# A Helical Minibinder for a HicB Family Antitoxin

A tryptophan, one of a pair set a helical turn apart, was the most distinctive residue of this site on a bacterial HicB family antitoxin, part of a type II toxin-antitoxin system.

Target sequence: MEQIQTVKIQYLDPMETYAAHIQKNGDGWIGWIPEVPEVKGEEGTQEELLKTLENRLHKVLKAEWEEWCEQLEEDVKAGKLDHLIEEAVEDLRAGRCKDL

Starting binder sequence: SLEEKIKLAALKFKNEVLEILSRYSGEEADREIRKLSKRYATPIGALAIVLTGSKEEMQKIVQSLFFKAIKEAKKAQ

Predicted starting complex, target first:
């Protein structure tokens, strides 16, 4: 049984840091990102594995970010977030940001 | 102004990142910062779209504010 190691992988450095769990498996390495289970891989070296995990994580997160931005713009233009915008303004106005 | 409110939200976000870093370390801190970022992203993003009228400018504002706040909070640790 091989020891599981934890390595940090960043997306939009340093905004989103994820732990990758990697483990020697036979002659190679396997790894996964617990918080993003679709990101996993197997390679012959630790270095190759980390690159594969990083590339797959970045692809997933980039797609999620782009989808979020599109949906947010649509929702704002359609007025769906007018209540939330007013609520966010009220939270700031209530003095929880008066440190300036 | 909306610009001023966005700056105040970014400062509040940074102070909360500092609080997370005082309570958590390693993987747990990263998870808490990510949850915090998601909480602030929608209100800051919505304000930024109203301010600029542009999805592209909103993306830049949100990414820049969070990147700067987290970087500064980690340096102050």
């Amino acid at each position: 049984m091989e020891q599981i190691q934890t390595v940090k992988i960043q997306y939009l450095d340093p905004m989103e840091t994820y732990a990758a769990h990697i483990q020697k498996n036979g002659d190679g390495w396997i790894g996964w990102i617990p918080e993003v289970p679709e990101v996993k891989g197997e390679e012959g070296t630790q270095e190759e594995l980390l690159k594969t995990l990083e590339n797959r994580l970045h692809k997933v997160l980039k797609a999620e970010w782009e989808e979020w931005c599109e949906q947010l713009e649509e929702d704002v233009k359609a007025g769906k977030l007018d209540h939330l915008i007013e609520e966010a303004v009220e939270d700031l106005r209530a003095g929880r940001c008066k440190d300036l | 102004s909306l610009e001023e409110k966005i700056k105040l939200a970014a400062l509040k976000f940074k102070n909360e990142v500092l609080e997370i870093l005082s309570r958590y370390s390693g993987e747990e801190a990263d998870r808490e910062i990510r949850k915090l970022s998601k909480r602030y992203a929608t209100p800051i993003g919505a304000l930024a779209i109203v301010l600029t009228g542009s999805k592209e400018e909103m993306q830049k504002i949100v990414q820049s504010l969070f990147f700067k706040a987290i970087k500064e909070a980690k340096k102050a640790q």

All structures were modeled, so every binding effect is a prediction rather than a measurement.

At the start, binder helix 1 lay near the target's C-terminus, helix 2 stretched from the target's strands to its helices, and helix 3 crossed the tryptophans W65 and W68 and the target loop around P14. Each trial altered the running best, initially the starting design, and was compared with it.

## Contacts along helices 2 and 3

Trial 1 combined E to A at position 27, K to Y at position 55 and F to D at position 67. These substitutions compromised predicted affinity. Binder E27 had rested on target A19, K55 had formed a salt bridge with target E70, and F67 had covered target D13 and P14. The variant could not be placed reliably, and no single substitution could be blamed.

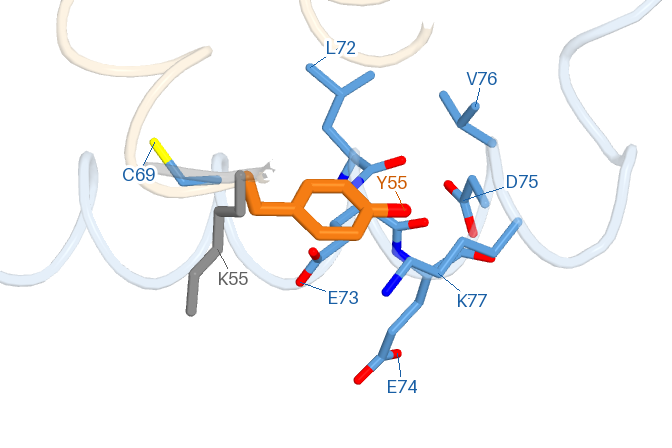
K to Y at position 55 is overlaid on the earlier pose near target C69, E73 and V76, with the old side chain gray, the new one orange and target residues blue. Dashes in these pictures mark polar contacts in a single prediction; only those that persist from model to model count as bonds in the text.

Trial 2 substituted I to K at position 49. Benchmarked against the running best, it ranked lower for predicted binding. On helix 2, I49 had packed against target L72, E73 and V76. The lysine variant had no dependable pose, perhaps because a charged group was costly to bury beside leucine and valine.

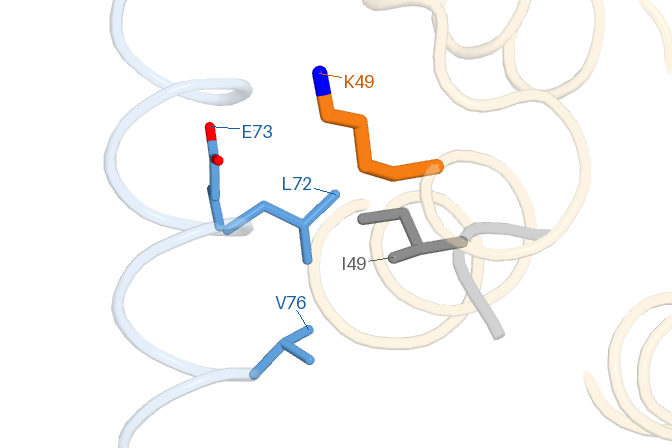
I to K at position 49 is shown beside target L72, E73 and V76.

For trial 3, V to F at position 62, predicted affinity was compromised. Binder V62 had met target W65 from helix 3. The new contacts were uncertain, but a phenyl ring plausibly needed more room than the tryptophan left.

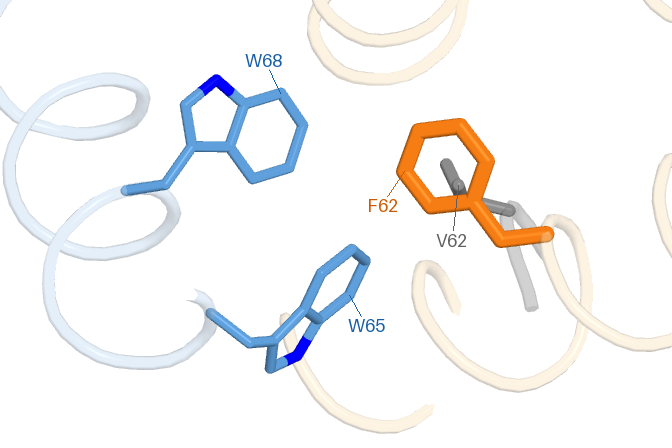
V to F at position 62 is shown with target W65 and W68.

Trial 4 tried A to V at position 9, Q to D at position 63 and F to Y at position 66; modeled binding dropped. Binder A9 had made no steady target contact, while Q63 had lain against target W65 and F66 against target M15. Added charge or polarity beside those nonpolar groups may have hurt, although no reliable structure supported this and the effects were not separated.

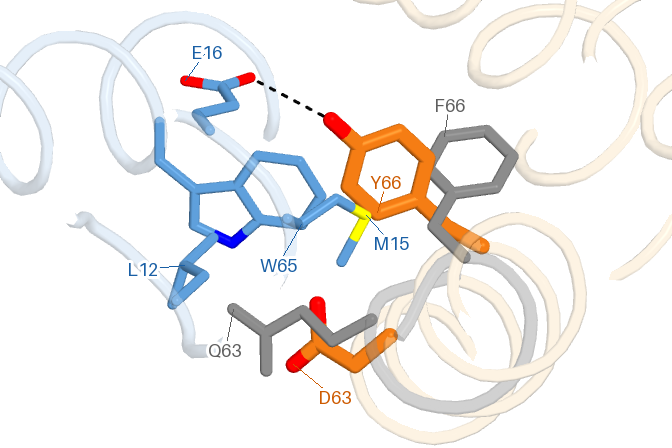
Q to D at position 63 and F to Y at position 66 appear near target L12, M15, E16 and W65.

## The target loop and the central face

In trial 5, the F to S substitution at position 67 boosted predicted affinity. Where the phenylalanine on helix 3 had leaned on target D13 and P14, serine formed a hydrogen bond to the D13 backbone. Binder R34 also gained contact with target E16. A small hydroxyl group apparently suited the loop's polar backbone better than a ring did, and S67 was carried forward in the new running best.

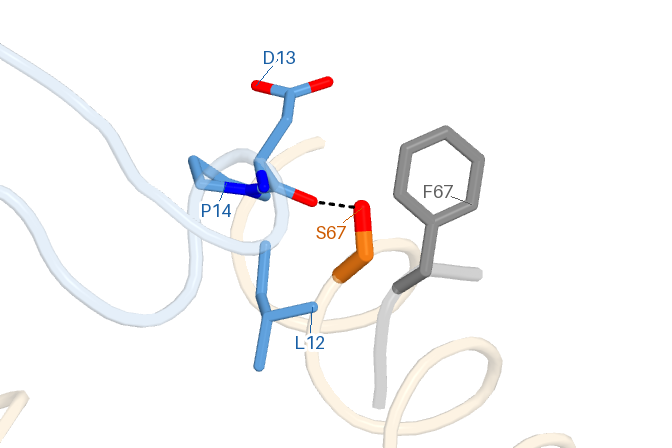
F to S at position 67 is shown beside target L12, D13 and P14.

Trial 6 combined T to V at position 42, G to F at position 45 and K to Y at position 55. Against the running best, it ranked far lower for predicted binding. Binder T42 had touched target L81, G45 had grazed target L72, and K55 had lain along target C69, E70 and E73. No trustworthy pose emerged. Crowding between the helices was possible, but its source could not be isolated.

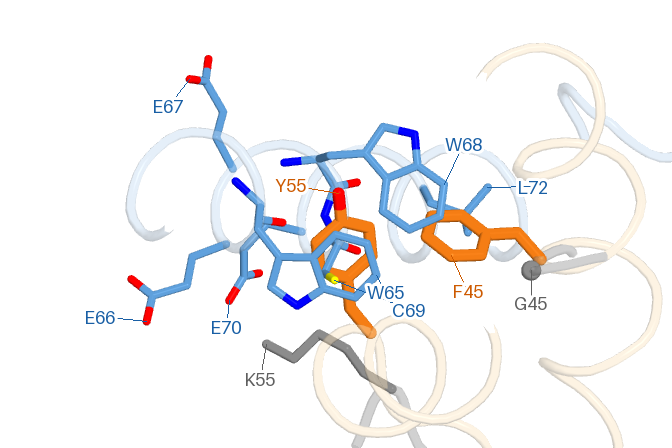
K to Y at position 55 and G to F at position 45 are overlaid on the earlier pose near target W68, C69, E70 and L72.

For trial 7, I to W at position 70, predicted affinity was severely compromised. Late in helix 3, I70 had fitted against target P14 and M15. The variant's placement was uncertain; the broad indole may have been too large for that stretch of loop.

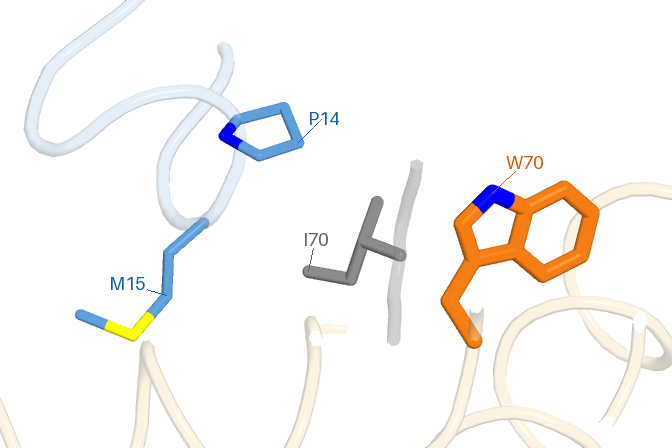
I to W at position 70 is overlaid on the earlier pose beside target P14 and M15.

## The target's strands and helical surface

Trial 8 tried R to W at position 34; modeled binding dropped sharply. From helix 2, R34 had contacted target E16 and Y18, hydrogen bonded to the backbone of target T17 and paired with target E35. Tryptophan yielded no credible pose. Being neutral, it could not preserve the salt bridge, a likely part of the loss.

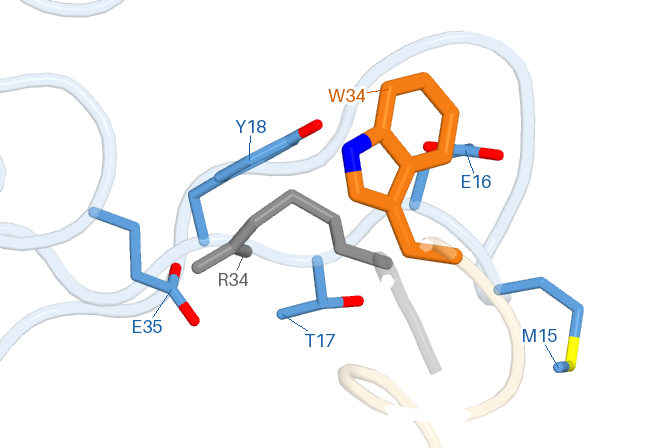
R to W at position 34 is shown among target E16, T17, Y18 and E35.

Trial 9 joined K to L at position 12, K to H at position 55 and F to V at position 66. These substitutions greatly compromised predicted affinity. Binder K12 had only brushed target L100, whereas K55 had spanned target C69, E70 and E73, and F66 had covered target M15. Shorter side chains may have left gaps, but the new contacts and each substitution's share remained unresolved.

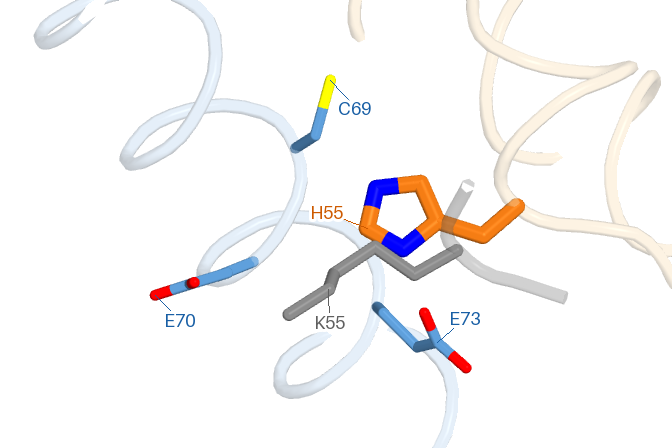
K to H at position 55 is shown with target C69, E70 and E73.

Trial 10, A to G at position 41, ranked far below the running best for predicted binding. The methyl group of binder A41 had sat against target W68. Glycine removed that group and may also have loosened helix 2, although the complex was too uncertain to distinguish these effects.

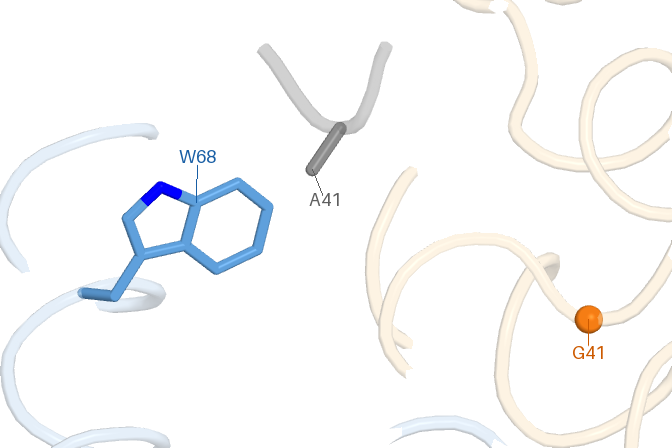
A to G at position 41 is overlaid on the earlier pose beside target W68.

For trial 11, T to F at position 42, expected affinity was much reduced. Binder T42 had rested on target L81. No reliable arrangement was found with phenylalanine, suggesting that this part of helix 2 had little space for a ring.

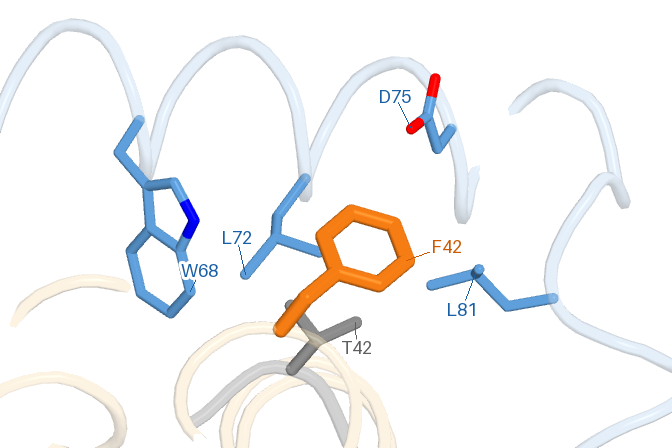
T to F at position 42 is shown near target W68, L72, D75 and L81.

## The target's C-terminal helices

Trial 12 tried K to A at position 5; modeled binding rose sharply. On helix 1, lysine had packed against target A88 and L92, which alanine only skimmed. Elsewhere, binder E4 gained contact with target L92, binder K12 formed a salt bridge with target D91, and binder A46 reached target L81. Removing a long side chain probably let the surrounding surfaces settle together. A5 joined S67 in the running best.

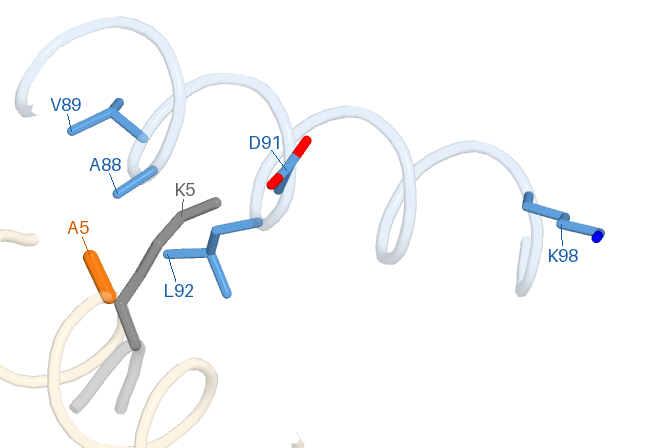
K to A at position 5 is shown near target A88, V89, D91 and L92.

Trial 13 combined A to V at position 46, L to D at position 47 and K to R at position 55. Together, these substitutions boosted predicted affinity. Valine kept alanine's contacts with target L81 and I85 and added V76, covering more of that nonpolar patch. Binder L47 had packed against target I85 and A88, whereas aspartate only grazed these and L84. Arginine still lay along target C69, E70 and E73, but the salt bridge moved from E70 to E73.

Binder V50 also gained contact with target I85, Q63 reached target M15, and S67 hydrogen bonded to the backbone of target L12. In exchange, binder K12, T42 and I49 lost their respective contacts with target D91, L81 and L72. The gain belonged to the set, and all three substitutions were carried forward.

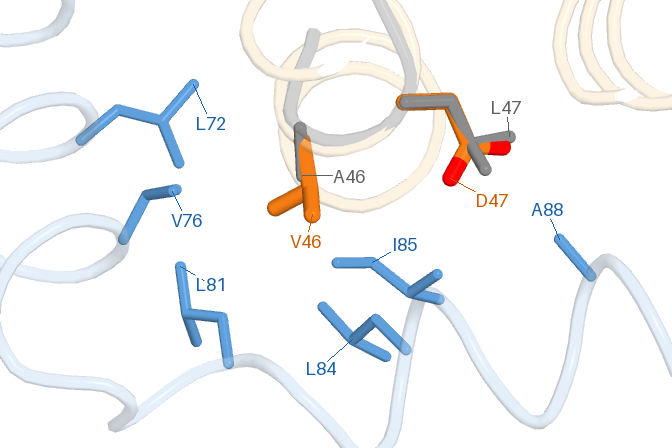
A to V at position 46 and L to D at position 47 appear with target V76, L81, L84, I85 and A88.

## The nonpolar face of helix 2

Trial 14 substituted A to L at position 41. Benchmarked against the running best, it ranked far lower for predicted binding. Alanine had still been seated on target W68, while the leucine variant could not be positioned with confidence. Together with the glycine result, this suggested a space sized for a methyl group.

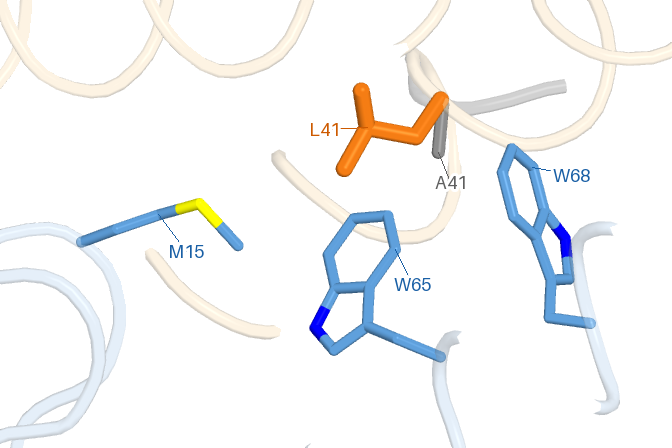
A to L at position 41 is overlaid on the earlier pose near target M15, W65 and W68.

For trial 15, V to A at position 46, predicted affinity was severely compromised. Valine had bridged target V76, L81 and I85, and the reversion left no dependable pose. This isolated V46 as important when binder D47 and R55 were present, presumably because its branched side chain filled the patch more fully.

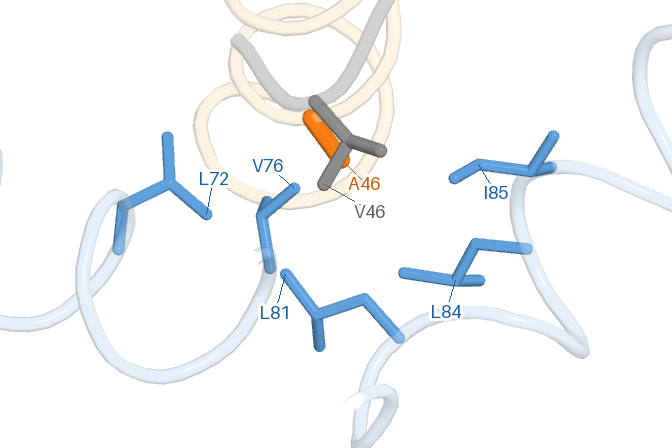
V to A at position 46 is shown against target V76, L81 and I85.

Trial 16 tried I to L at position 49; modeled binding held about steady. Leucine retained the contacts with target E73 and V76, although binder L8 lost touch with target L92. Either aliphatic isomer seemed adequate where lysine had fared worse. The running best kept I49.

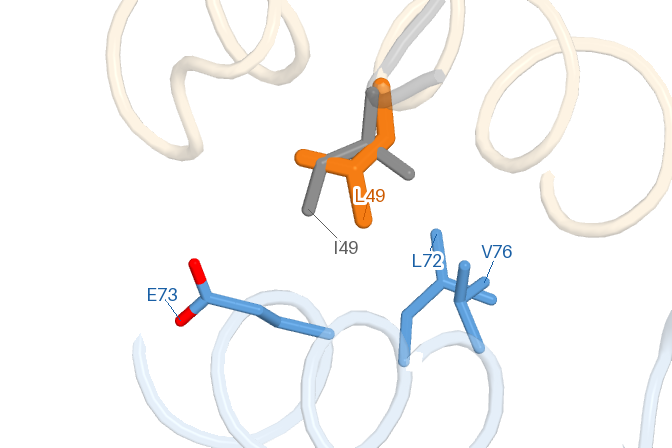
I to L at position 49 is shown beside target L72, E73 and V76.

## Polar contacts across the interface

In trial 17, the Q to S substitution at position 59 compromised predicted affinity. Glutamine on helix 3 had packed against target C69, whereas serine hydrogen bonded to target W65. Binder A5 and Q63 lost contact with target A88 and M15, respectively, and S67 lost its bond to the backbone of target L12. The new hydrogen bond apparently did not repay these losses.

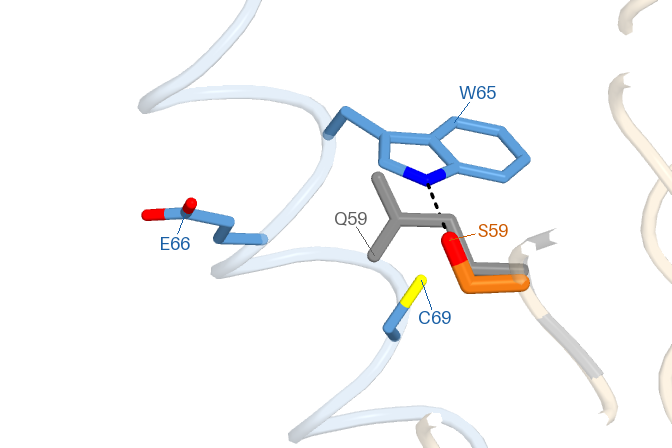
Q to S at position 59 is shown with target W65, E66 and C69.

Trial 18, S to F at position 67, ranked far below the running best for predicted binding. It removed the hydroxyl that had bonded to the backbone of target L12, and the pose became uncertain. In agreement with trial 5, the loop seemed to prefer a small hydrogen bond donor to a ring.

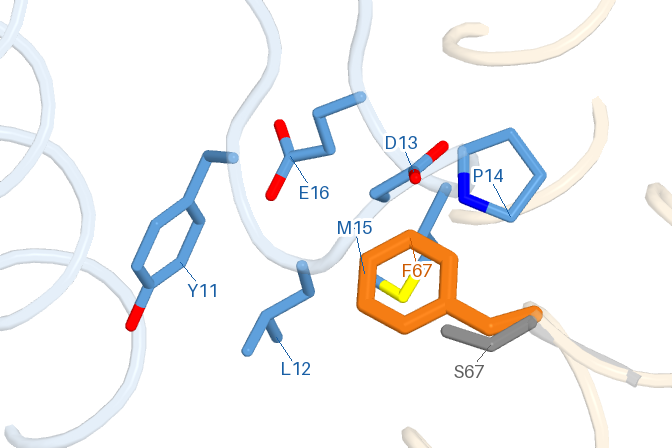
S to F at position 67 is overlaid on the earlier pose near target L12, D13, P14 and M15.

For trial 19, R to Y at position 34, expected affinity was greatly reduced. Arginine had engaged the target's T17 backbone, Y18 side chain and E35 carboxylate. Tyrosine, like tryptophan, gave no reliable complex, suggesting that an aromatic group could not replace arginine's charge and flexible reach.

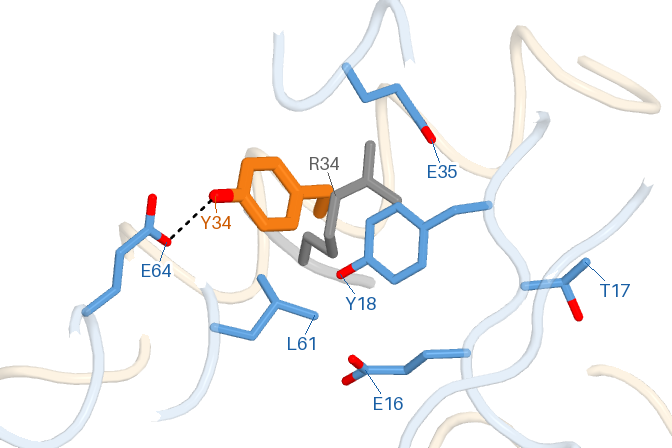
R to Y at position 34 is shown near target E16, T17, Y18 and E35.

## The whole interface

The best design overall came from trial 13 and differed from the start by carrying A5, V46, D47, R55 and S67. It ranked far above the start for predicted binding, and its interface was modeled with confidence.

Final binder sequence: SLEEAIKLAALKFKNEVLEILSRYSGEEADREIRKLSKRYATPIGVDAIVLTGSREEMQKIVQSLFSKAIKEAKKAQ

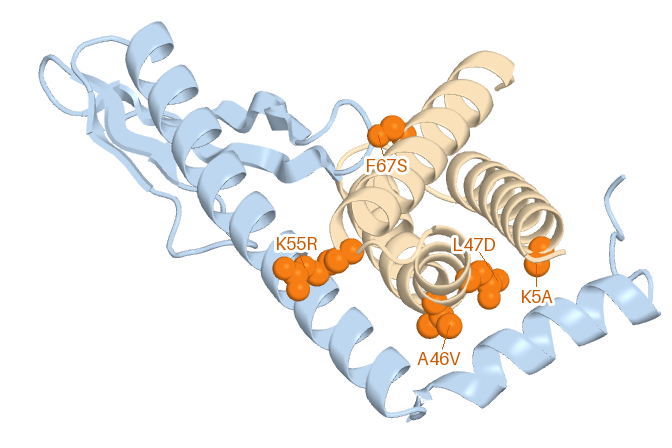
The final complex is shown with the target pale blue, the binder pale orange and the side chains that differ from the start as orange spheres.

Against the target's helices, the predictions favored closely sized nonpolar side chains: alanine at binder position 5 near target A88, alanine at 41 on target W68, valine at 46 among target V76, L81 and I85, isoleucine or leucine at 49 beside target V76, and valine at 62 on target W65. Binder F66 and I70 covered target M15, while the untested M58 lay against target W68, C69 and L72.

Among polar side chains, the predictions favored arginine at binder position 34 for target E35 and the T17 backbone, serine at 67 for the loop backbone, and glutamine over serine at 59. Binder R55 paired with target E73, but neither it nor D47 was assessed alone. The predictions argued against aromatic rings at binder positions 34, 42, 62, 67 and 70, lysine at 5 or 49, and either shrinking or enlarging the alanine at 41.